The starting design is a nanobody set against a bacterial DUF493 domain-containing protein.

Target: MDFTKLQNLLDEQVNWPEHYQFKFVVKSEKKMQVLELLDEHHVSEKLSRNGKYTSITSKKLLHSSDEVIQVYEKMSKIEGVISL

Starting design: DVQLVESGGGLVQPGGSLRLSCAYSGSTFIPNRVDWYRQAPGKERELVAGILYNEVVNADSTNYADSVKGRFTISRDSAKNTVYLQMNSLKPEDTAVYYCNALLVVGDVFYEYWGQGTQVTVSS

Modelled complex:
């Protein structure tokens, strides 16, 4: 997965440090794999009506675009994670 | 309102190929996830393949059940609002009704849709 375009946009548009928000959707049985990668983030969760999916929103003060990319790279290794 | 219509099922001999289509209509947006499931008589519905749209990098990722890896390929044609399942080297155990399932996430709201299914029969 190639994050070069995203990193270039972050480097052009964001003045670090900045609070950065992530949003992920995953089948609910896999949510702990996502949450483990968001240690020290402020996290909120919402379940789909039938409980099949969990939406995870997180925020953390980040110091560079590299830190954003590191989160997305780690998430990309979890099968079935939707990055929004 | 979003509707999913499967097509491309039929009768085929072992070793043959079929291409299933899942056309989604009633919306101009790309579903965040489209899965193919199958259900054989007397068995539970099982996931066959999925295609996930990653909005962050504007790219797809795919996943497959072990039983179909190397034989089936899932793909998306955005211009036609269609997800395909190319099924090669078909076996009698692939006989089932195949269903497409789509997930759309808008803000914090989840929308899930199912098609009505298409029959695939692999028999000599």
């Amino acid at each position: 997965m190639d994050f070069t375009k995203l990193q270039n946009l972050l480097d052009e548009q964001v003045n670090w440090p900045e609070h950065y928000q992530f949003k992920f959707v995953v089948k609910s049985e896999k949510k702990m794999q996502v949450l483990e990668l968001l240690d020290e983030h402020h996290v909120s969760e919402k379940l789909s009506r039938n409980g099949k999916y969990t939406s995870i929103t997180s925020k953390k003060l980040l110091h560079s675009s590299d830190e954003v990319i590191q989160v997305y790279e780690k998430m990309s290794k979890i099968e079935g994670v939707i990055s929004l | 309102d979003v509707q999913l219509v499967e097509s491309g099922g039929g009768l085929v001999q072992p070793g043959g190929s079929l291409r299933l289509s899942c056309a989604y209509s009633g919306s101009t947006f790309i579903p965040n996830r489209v899965d193919w499931y199958r259900q054989a008589p007397g068995k539970e519905r099982e996931l066959v393949a999925g295609i996930l749209y990653n909005e962050v990098v504007n790219a797809d990722s795919t996943n497959y059940a072990d039983s179909v890896k190397g034989r089936f390929t899932i793909s998306r044609d955005s211009a036609k609002n269609t997800v395909y399942l190319q099924m090669n080297s078909l076996k009698p155990e692939d006989t089932a009704v195949y269903y497409c399932n789509a997930l759309l996430v808008v803000g914090d709201v989840f929308y899930e849709y199912w098609g009505q299914g298409t029959q695939v029969t692999v028999s000599s």

Numbering runs sequentially along each chain rather than by an antibody scheme, and residues are the binder's unless assigned to the target. CDR3 lies across the target's strands, around target K23, V25 and Y53. CDR2 follows the target's tail, G80 to L84, and reaches its N-terminus, while CDR1 sits by target K27 and I82.

All structures and binding effects here are model predictions, so experiments could tell a different story. Each step is compared with the working design, the best one so far.

## Step 1: L52I and N54S

Problem: In CDR2, L52 rests on target G80 and I82, while N54 grazes target M1 and S83. What do L52I and N54S do?

Solution: The pair brings a predicted gain and enters the working design. I52 keeps the same partners, and S54 hydrogen-bonds to the backbone of target S83. That bond may anchor the loop, though neither replacement is tested alone.

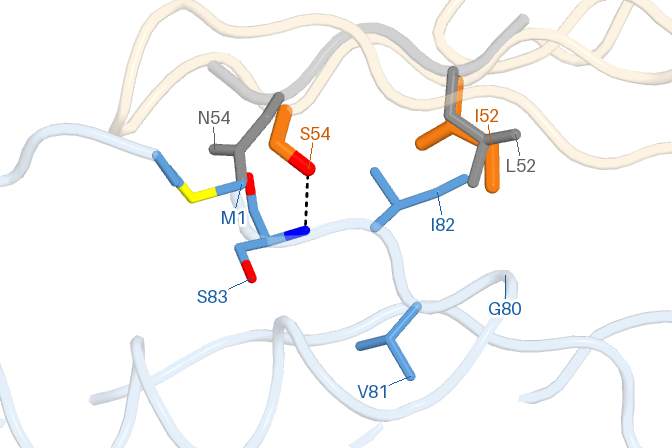
L52I and N54S beside target M1 and G80 to S83, with old side chains gray, new ones orange and target residues blue. These views use one predicted model apiece and draw its polar contacts as dashes; only those that persist from model to model count as bonds in the text.

## Step 2: R33L

Problem: R33 in CDR1 lies against target Y53 and near target K27. How does R33L fare?

Solution: It is expected to enhance affinity and is kept. Leucine retains the contact with target Y53 and removes a positive charge beside the lysine. Relief of repulsion probably outweighs losing Y37's hydrogen bond to target K27.

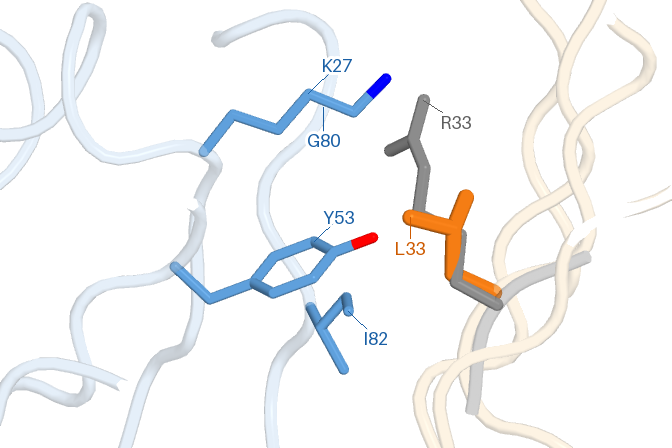
R33L with target K27, Y53 and I82.

## Step 3: V57I and L104W

Problem: V57 in CDR2 touches target M1, F3 and Y72, while L104 in CDR3 has no lasting target contact. What follows from V57I and L104W?

Solution: Together they are predicted to be helpful, and both carry forward. I57 meets the same hydrophobic residues, perhaps more snugly, and W104 also stays off the target. The contacts offer no clear explanation.

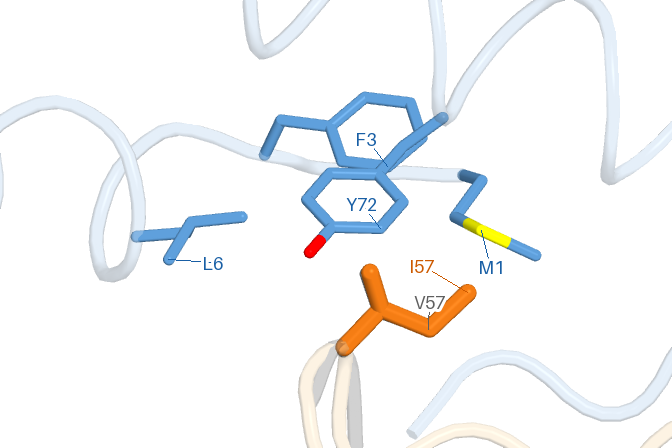
V57I with target M1, F3, L6 and Y72.

## Step 4: V105M and E112N

Problem: In CDR3, V105 sits on target V25 and L84, and E112 makes a hydrogen bond to target N50 and a salt bridge to target K52. What about V105M with E112N?

Solution: The result is a predicted loss, so neither stays. M105 keeps valine's partners, but N112 gives up both polar links, and N101 loses its bond to target K52. Removing negative charge near that lysine may hurt, as may methionine's bulk.

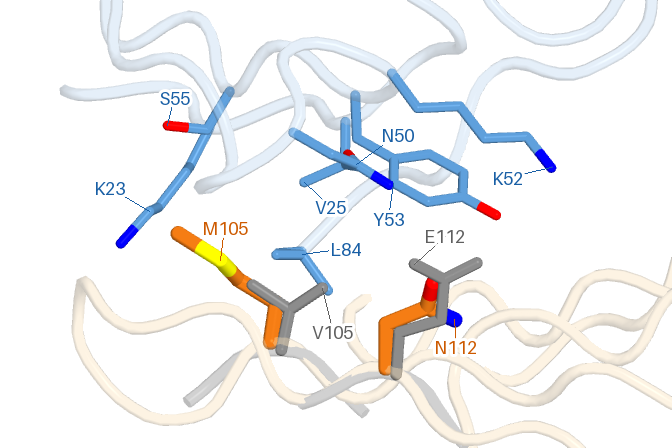
V105M and E112N with target V25, N50, K52 and L84.

## Step 5: V56I and N101R

Problem: V56 in CDR2 nestles against target Y72, S83 and L84, and N101 in CDR3 hydrogen-bonds to target K52. How do V56I and N101R change things?

Solution: They are expected to reduce affinity sharply and are dropped. I56 keeps its neighbours and R101 bonds to target Y53, but the D35 salt bridge to target K27 and the Y37 bond to target K52 vanish. Arginine plausibly sits poorly among these lysines.

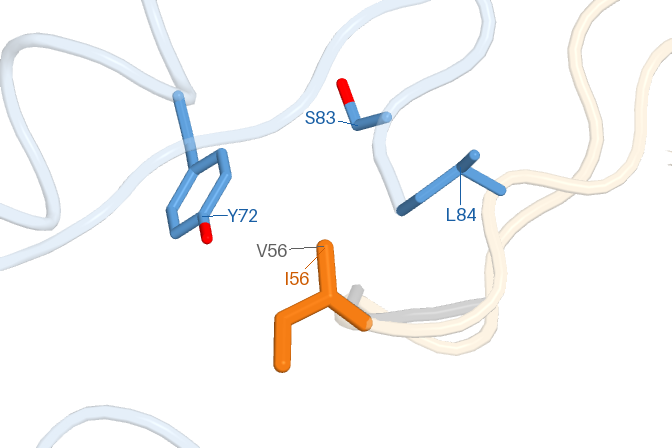
V56I with target Y72, S83 and L84.

## Step 6: I52D and Y53L

Problem: I52 covers target G80, V81 and I82, and the binder's Y53 only brushes target I82. What comes of I52D and Y53L?

Solution: This pair is predicted to be harmful and is set aside. D52 retains only target I82, while L53 remains peripheral. A charge on this largely nonpolar patch is the likelier cause.

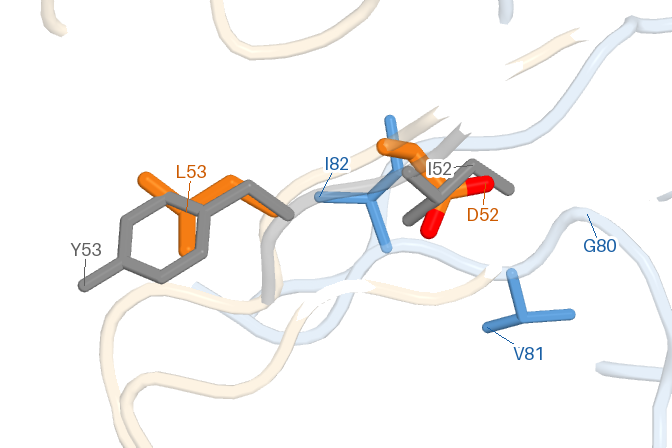
I52D and Y53L with target G80, V81 and I82.

## Step 7: N32I

Problem: N32 in CDR1 leans on target I82. What does N32I do?

Solution: Predicted affinity hardly moves, and N32 stays. I32 additionally reaches target V25, but V105 loses its hold on target V25 and L84, so the changes may cancel.

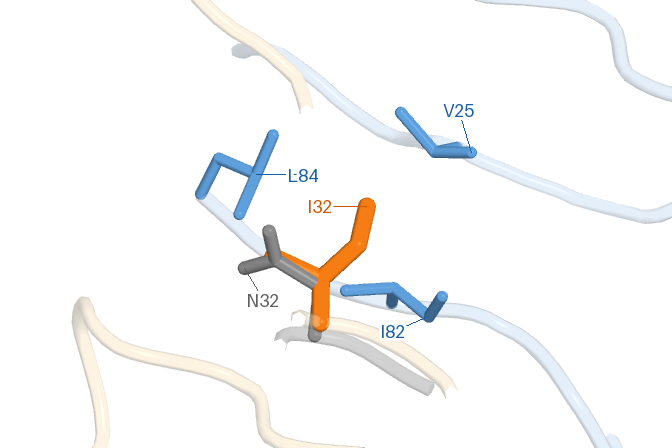
N32I with target V25, I82 and L84.

## Step 8: I52V

Problem: I52 spans target G80 to I82. How does the smaller I52V compare?

Solution: It is predicted to be harmless but no better, so isoleucine remains. Valine still meets target G80 and I82, suggesting that the lost contact with target V81 matters little.

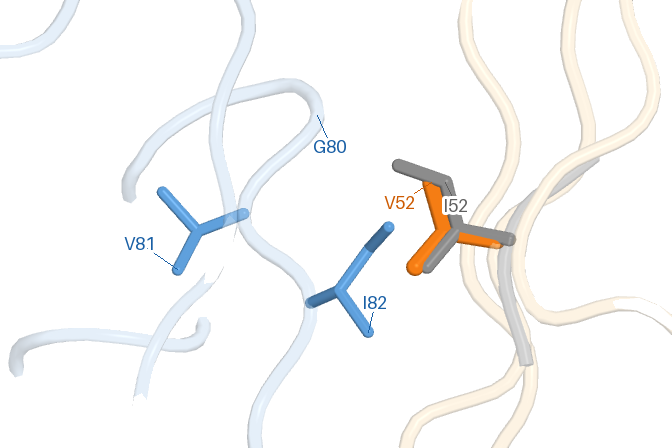
I52V with target G80, V81 and I82.

## Step 9: V56I and F110K

Problem: V56 touches target Y72, S83 and L84, and F110 in CDR3 lies over target V25, S48, Y53 and S55. What happens with V56I and F110K?

Solution: A large predicted loss rules the pair out. I56 keeps its contacts, and K110 stays in the same site, hydrogen-bonding to target S55. Lysine probably cannot match the ring's broad surface and adds charge to a positive face, though V56I may contribute.

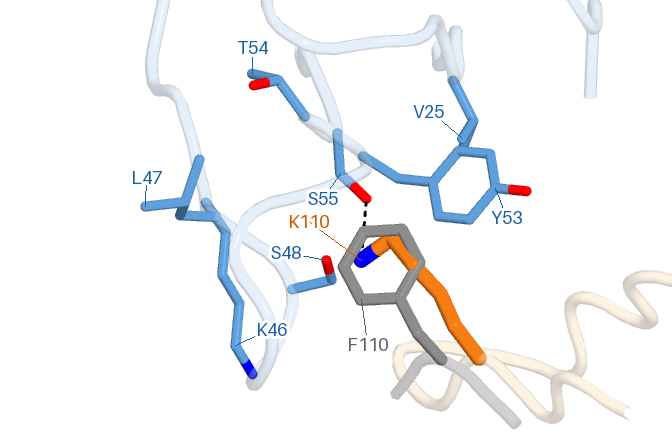
F110K with target V25, S48, Y53 and S55.

## Step 10: I52T and E112D

Problem: I52 rests on target G80 to I82, and E112 links to target N50 and K52. What is the effect of I52T and E112D?

Solution: Affinity is expected to stay about level, and neither is adopted. T52, branched like isoleucine, still covers target G80 and I82. The shorter D112 loses both links, hinting that nearby negative charge may suffice.

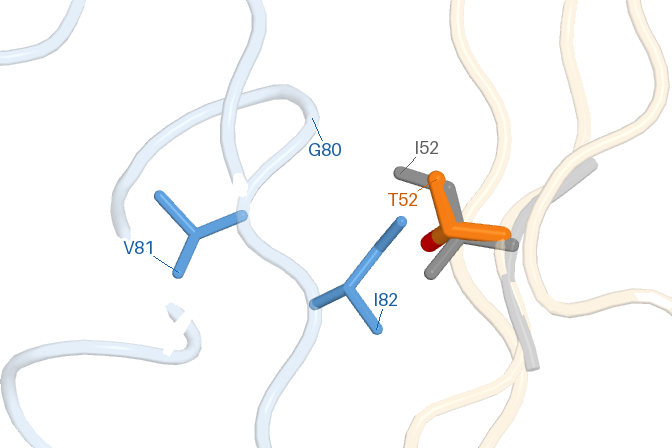
I52T with target G80, V81 and I82.

## Step 11: S54H and D108E

Problem: S54 bonds to the backbone of target S83, while D108 in CDR3 pairs with target K23 and has a backbone hydrogen bond with target K46. What do S54H and D108E bring?

Solution: They give a predicted gain and join the working design. H54 preserves the bond and adds contact with target M1, while E108 keeps aspartate's interactions. Histidine's extra reach is a possible cause.

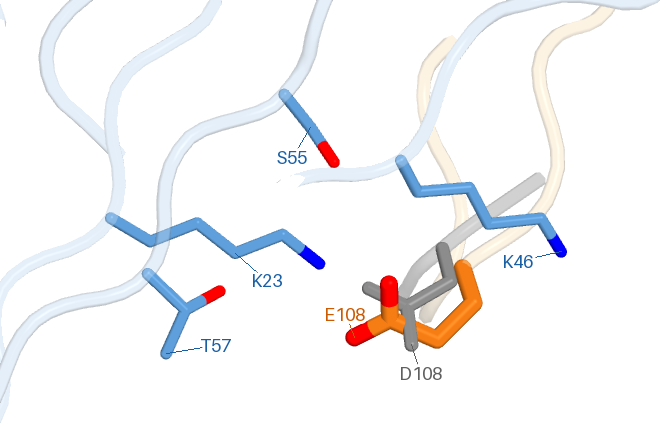
D108E with target K23, K46 and S55.

## Step 12: V56I and E112D

Problem: V56 now touches target L6, Y72 and S83, and E112 engages target N50, K52 and Y53. How do V56I and E112D fare together?

Solution: The combination is predicted to be neutral and is not kept. I56 adds target L84, while D112 only skims glutamate's partners. This apparent tolerance of V56I points to N101R and F110K as the main costs in steps 5 and 9.

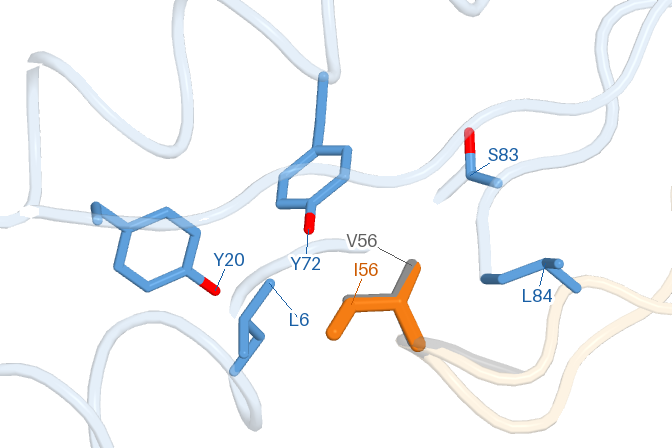
V56I with target L6, Y72, S83 and L84.

## Step 13: D35S and E55H

Problem: D35 in CDR1 forms a salt bridge with target K27, and E55 in CDR2 pairs backbones with target S83 and touches target L84. What about D35S and E55H?

Solution: They are expected to reduce affinity and are discarded. H55 keeps only the backbone bond, S35 leaves the interface, and N101 loses its bonds to target K52 and Y53. The missing salt bridge may unsettle this polar cluster.

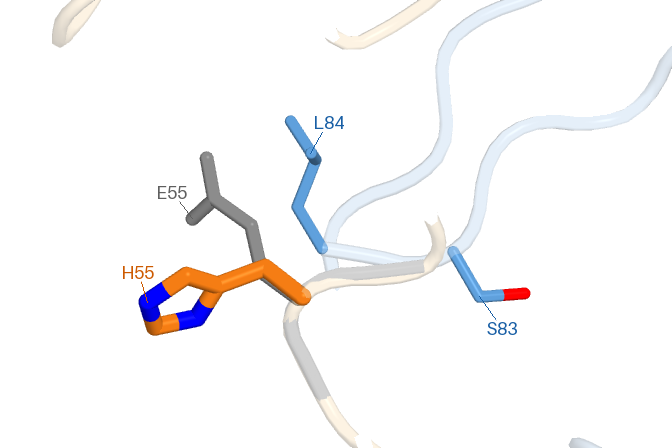
E55H with target S83 and L84.

## Step 14: L33A and L103F

Problem: L33 contacts target Y53 and I82, and L103 in CDR3 also presses on target Y53. What results from L33A and L103F?

Solution: The pair is predicted to be very harmful, leaving the working design unchanged. A33 nearly loses touch, while F103 spreads over target V25, Y53 and I82. The D35 salt bridge and N101's bonds disappear, perhaps because the redistributed bulk displaces their partners.

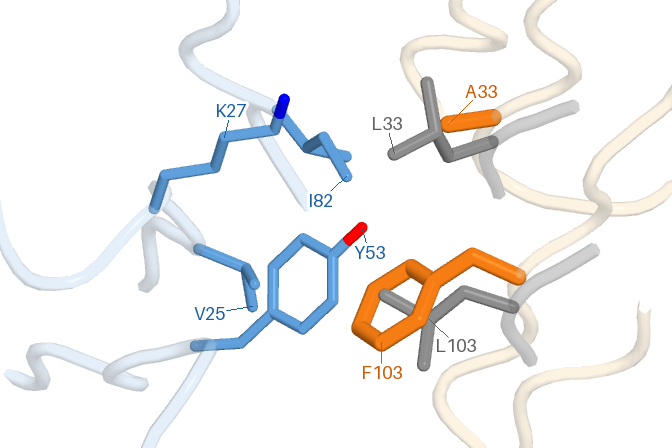
L103F and L33A with target V25, K27, Y53 and I82.

## Step 15: I52L and H54L

Problem: I52 sits on target G80 and I82, and H54 touches target M1 and bonds to the backbone of target S83. What do I52L and H54L do?

Solution: Both are rejected after a steep predicted loss. L52 keeps isoleucine's partners and adds target V81. L54 meets target M1 and I82, but its side chain cannot hydrogen-bond, which is probably the larger cost.

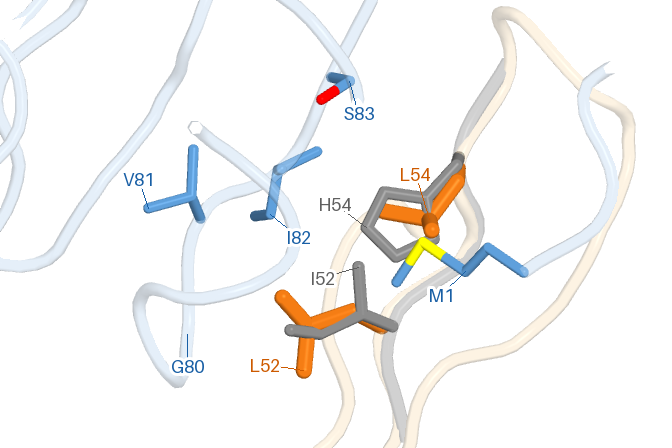
H54L and I52L with target M1 and G80 to S83.

## Step 16: L103I and E112K

Problem: L103 and E112 both touch target Y53, and E112 also links to target N50 and K52. Where do L103I and E112K lead?

Solution: They are expected to reduce affinity greatly and are not retained. The binder adopts a different pose, with both new residues barely reaching the target. Repulsion between K112 and target K52 could drive the shift, although L103I may share responsibility.

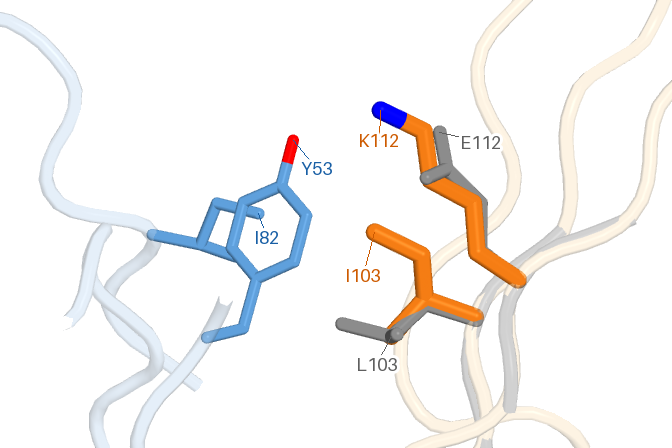
E112K and L103I with target Y53 and I82, the old binder laid onto the new pose.

## Step 17: E108D

Problem: E108 pairs with target K23 and lies against target K46. What does E108D change?

Solution: It is predicted to be harmless, with no gain, so glutamate stays. D108 keeps the salt bridge and trades the backbone bond with target K46 for a bond to target S55. Either acid seems adequate, suggesting that S54H drove step 11.

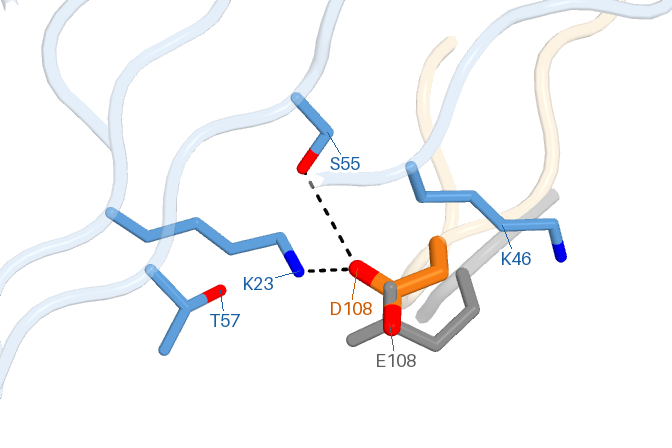
E108D with target K23, K46 and S55.

## Step 18: N32W and F110D

Problem: N32 touches target I82, and F110 covers target V25, S48, Y53 and S55. How do N32W and F110D perform?

Solution: The predicted loss is large, and both are dropped. W32 adds target V25 and L84, while D110 bonds to target S48 but leaves target V25 and S55. D35 and N101 lose their polar links too. Removing the ring at 110 probably hurts, though tryptophan may also crowd the interface.

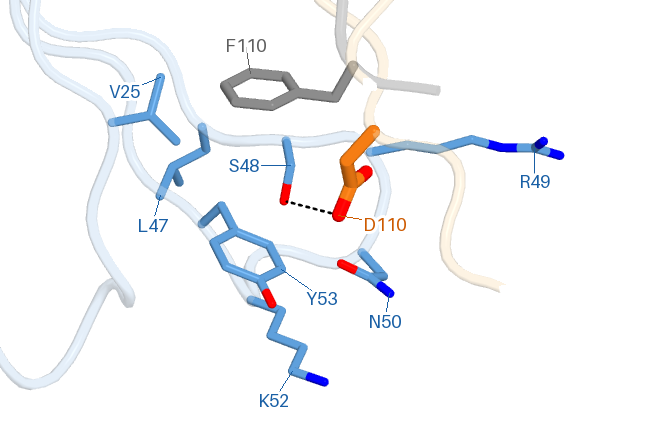
F110D with target V25, S48 and Y53.

## Step 19: H54Y and E55M

Problem: H54 and E55 both hydrogen-bond to the backbone of target S83. What follows from H54Y and E55M?

Solution: They are predicted to be strongly harmful and are left out. Y54 bonds to the backbone of target V81 instead, M55 scarcely meets target S83, and V56 loses its own backbone bond there. CDR2 appears to slip from the target's tail.

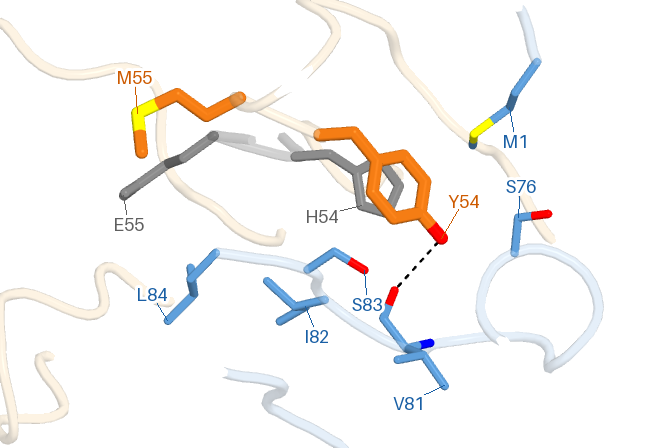
H54Y and E55M with target M1, V81, S83 and L84.

## What this target wants

The best design is the working design from step 11. It carries R33L, L52I, N54H, V57I, L104W and D108E, with a large predicted gain over the start and a confidently modelled interface.

Final design: DVQLVESGGGLVQPGGSLRLSCAYSGSTFIPNLVDWYRQAPGKERELVAGIIYHEVINADSTNYADSVKGRFTISRDSAKNTVYLQMNSLKPEDTAVYYCNALWVVGEVFYEYWGQGTQVTVSS

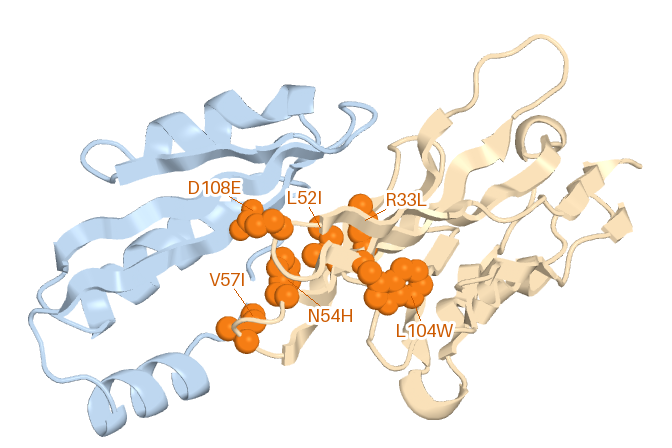
The final complex, with the target pale blue, the binder pale orange and side chains that differ from the start as orange spheres.

Many replacements came in pairs, so individual preferences are inferences. Along the target's tail, the predictions favor a β-branched, uncharged residue at binder position 52, histidine or serine at 54 to bond with target S83, and intact backbone pairing through E55 and V56. Aliphatic side chains at 56 and 57 suit the patch around target F3, L6 and Y72.

Across the strands, they favor leucines at 33 and 103 against target Y53, with F110 covering target V25 and Y53. The surrounding lysines call for acids: D35 for target K27, either acid at 108 for target K23, and either at 112 near target K52, which N101 also engages.

The predictions argue against positive charge at 33, 101 or 112, charged residues at 52 or 110, and replacements that break the bonds to target S83 or disturb the polar cluster around D35 and N101.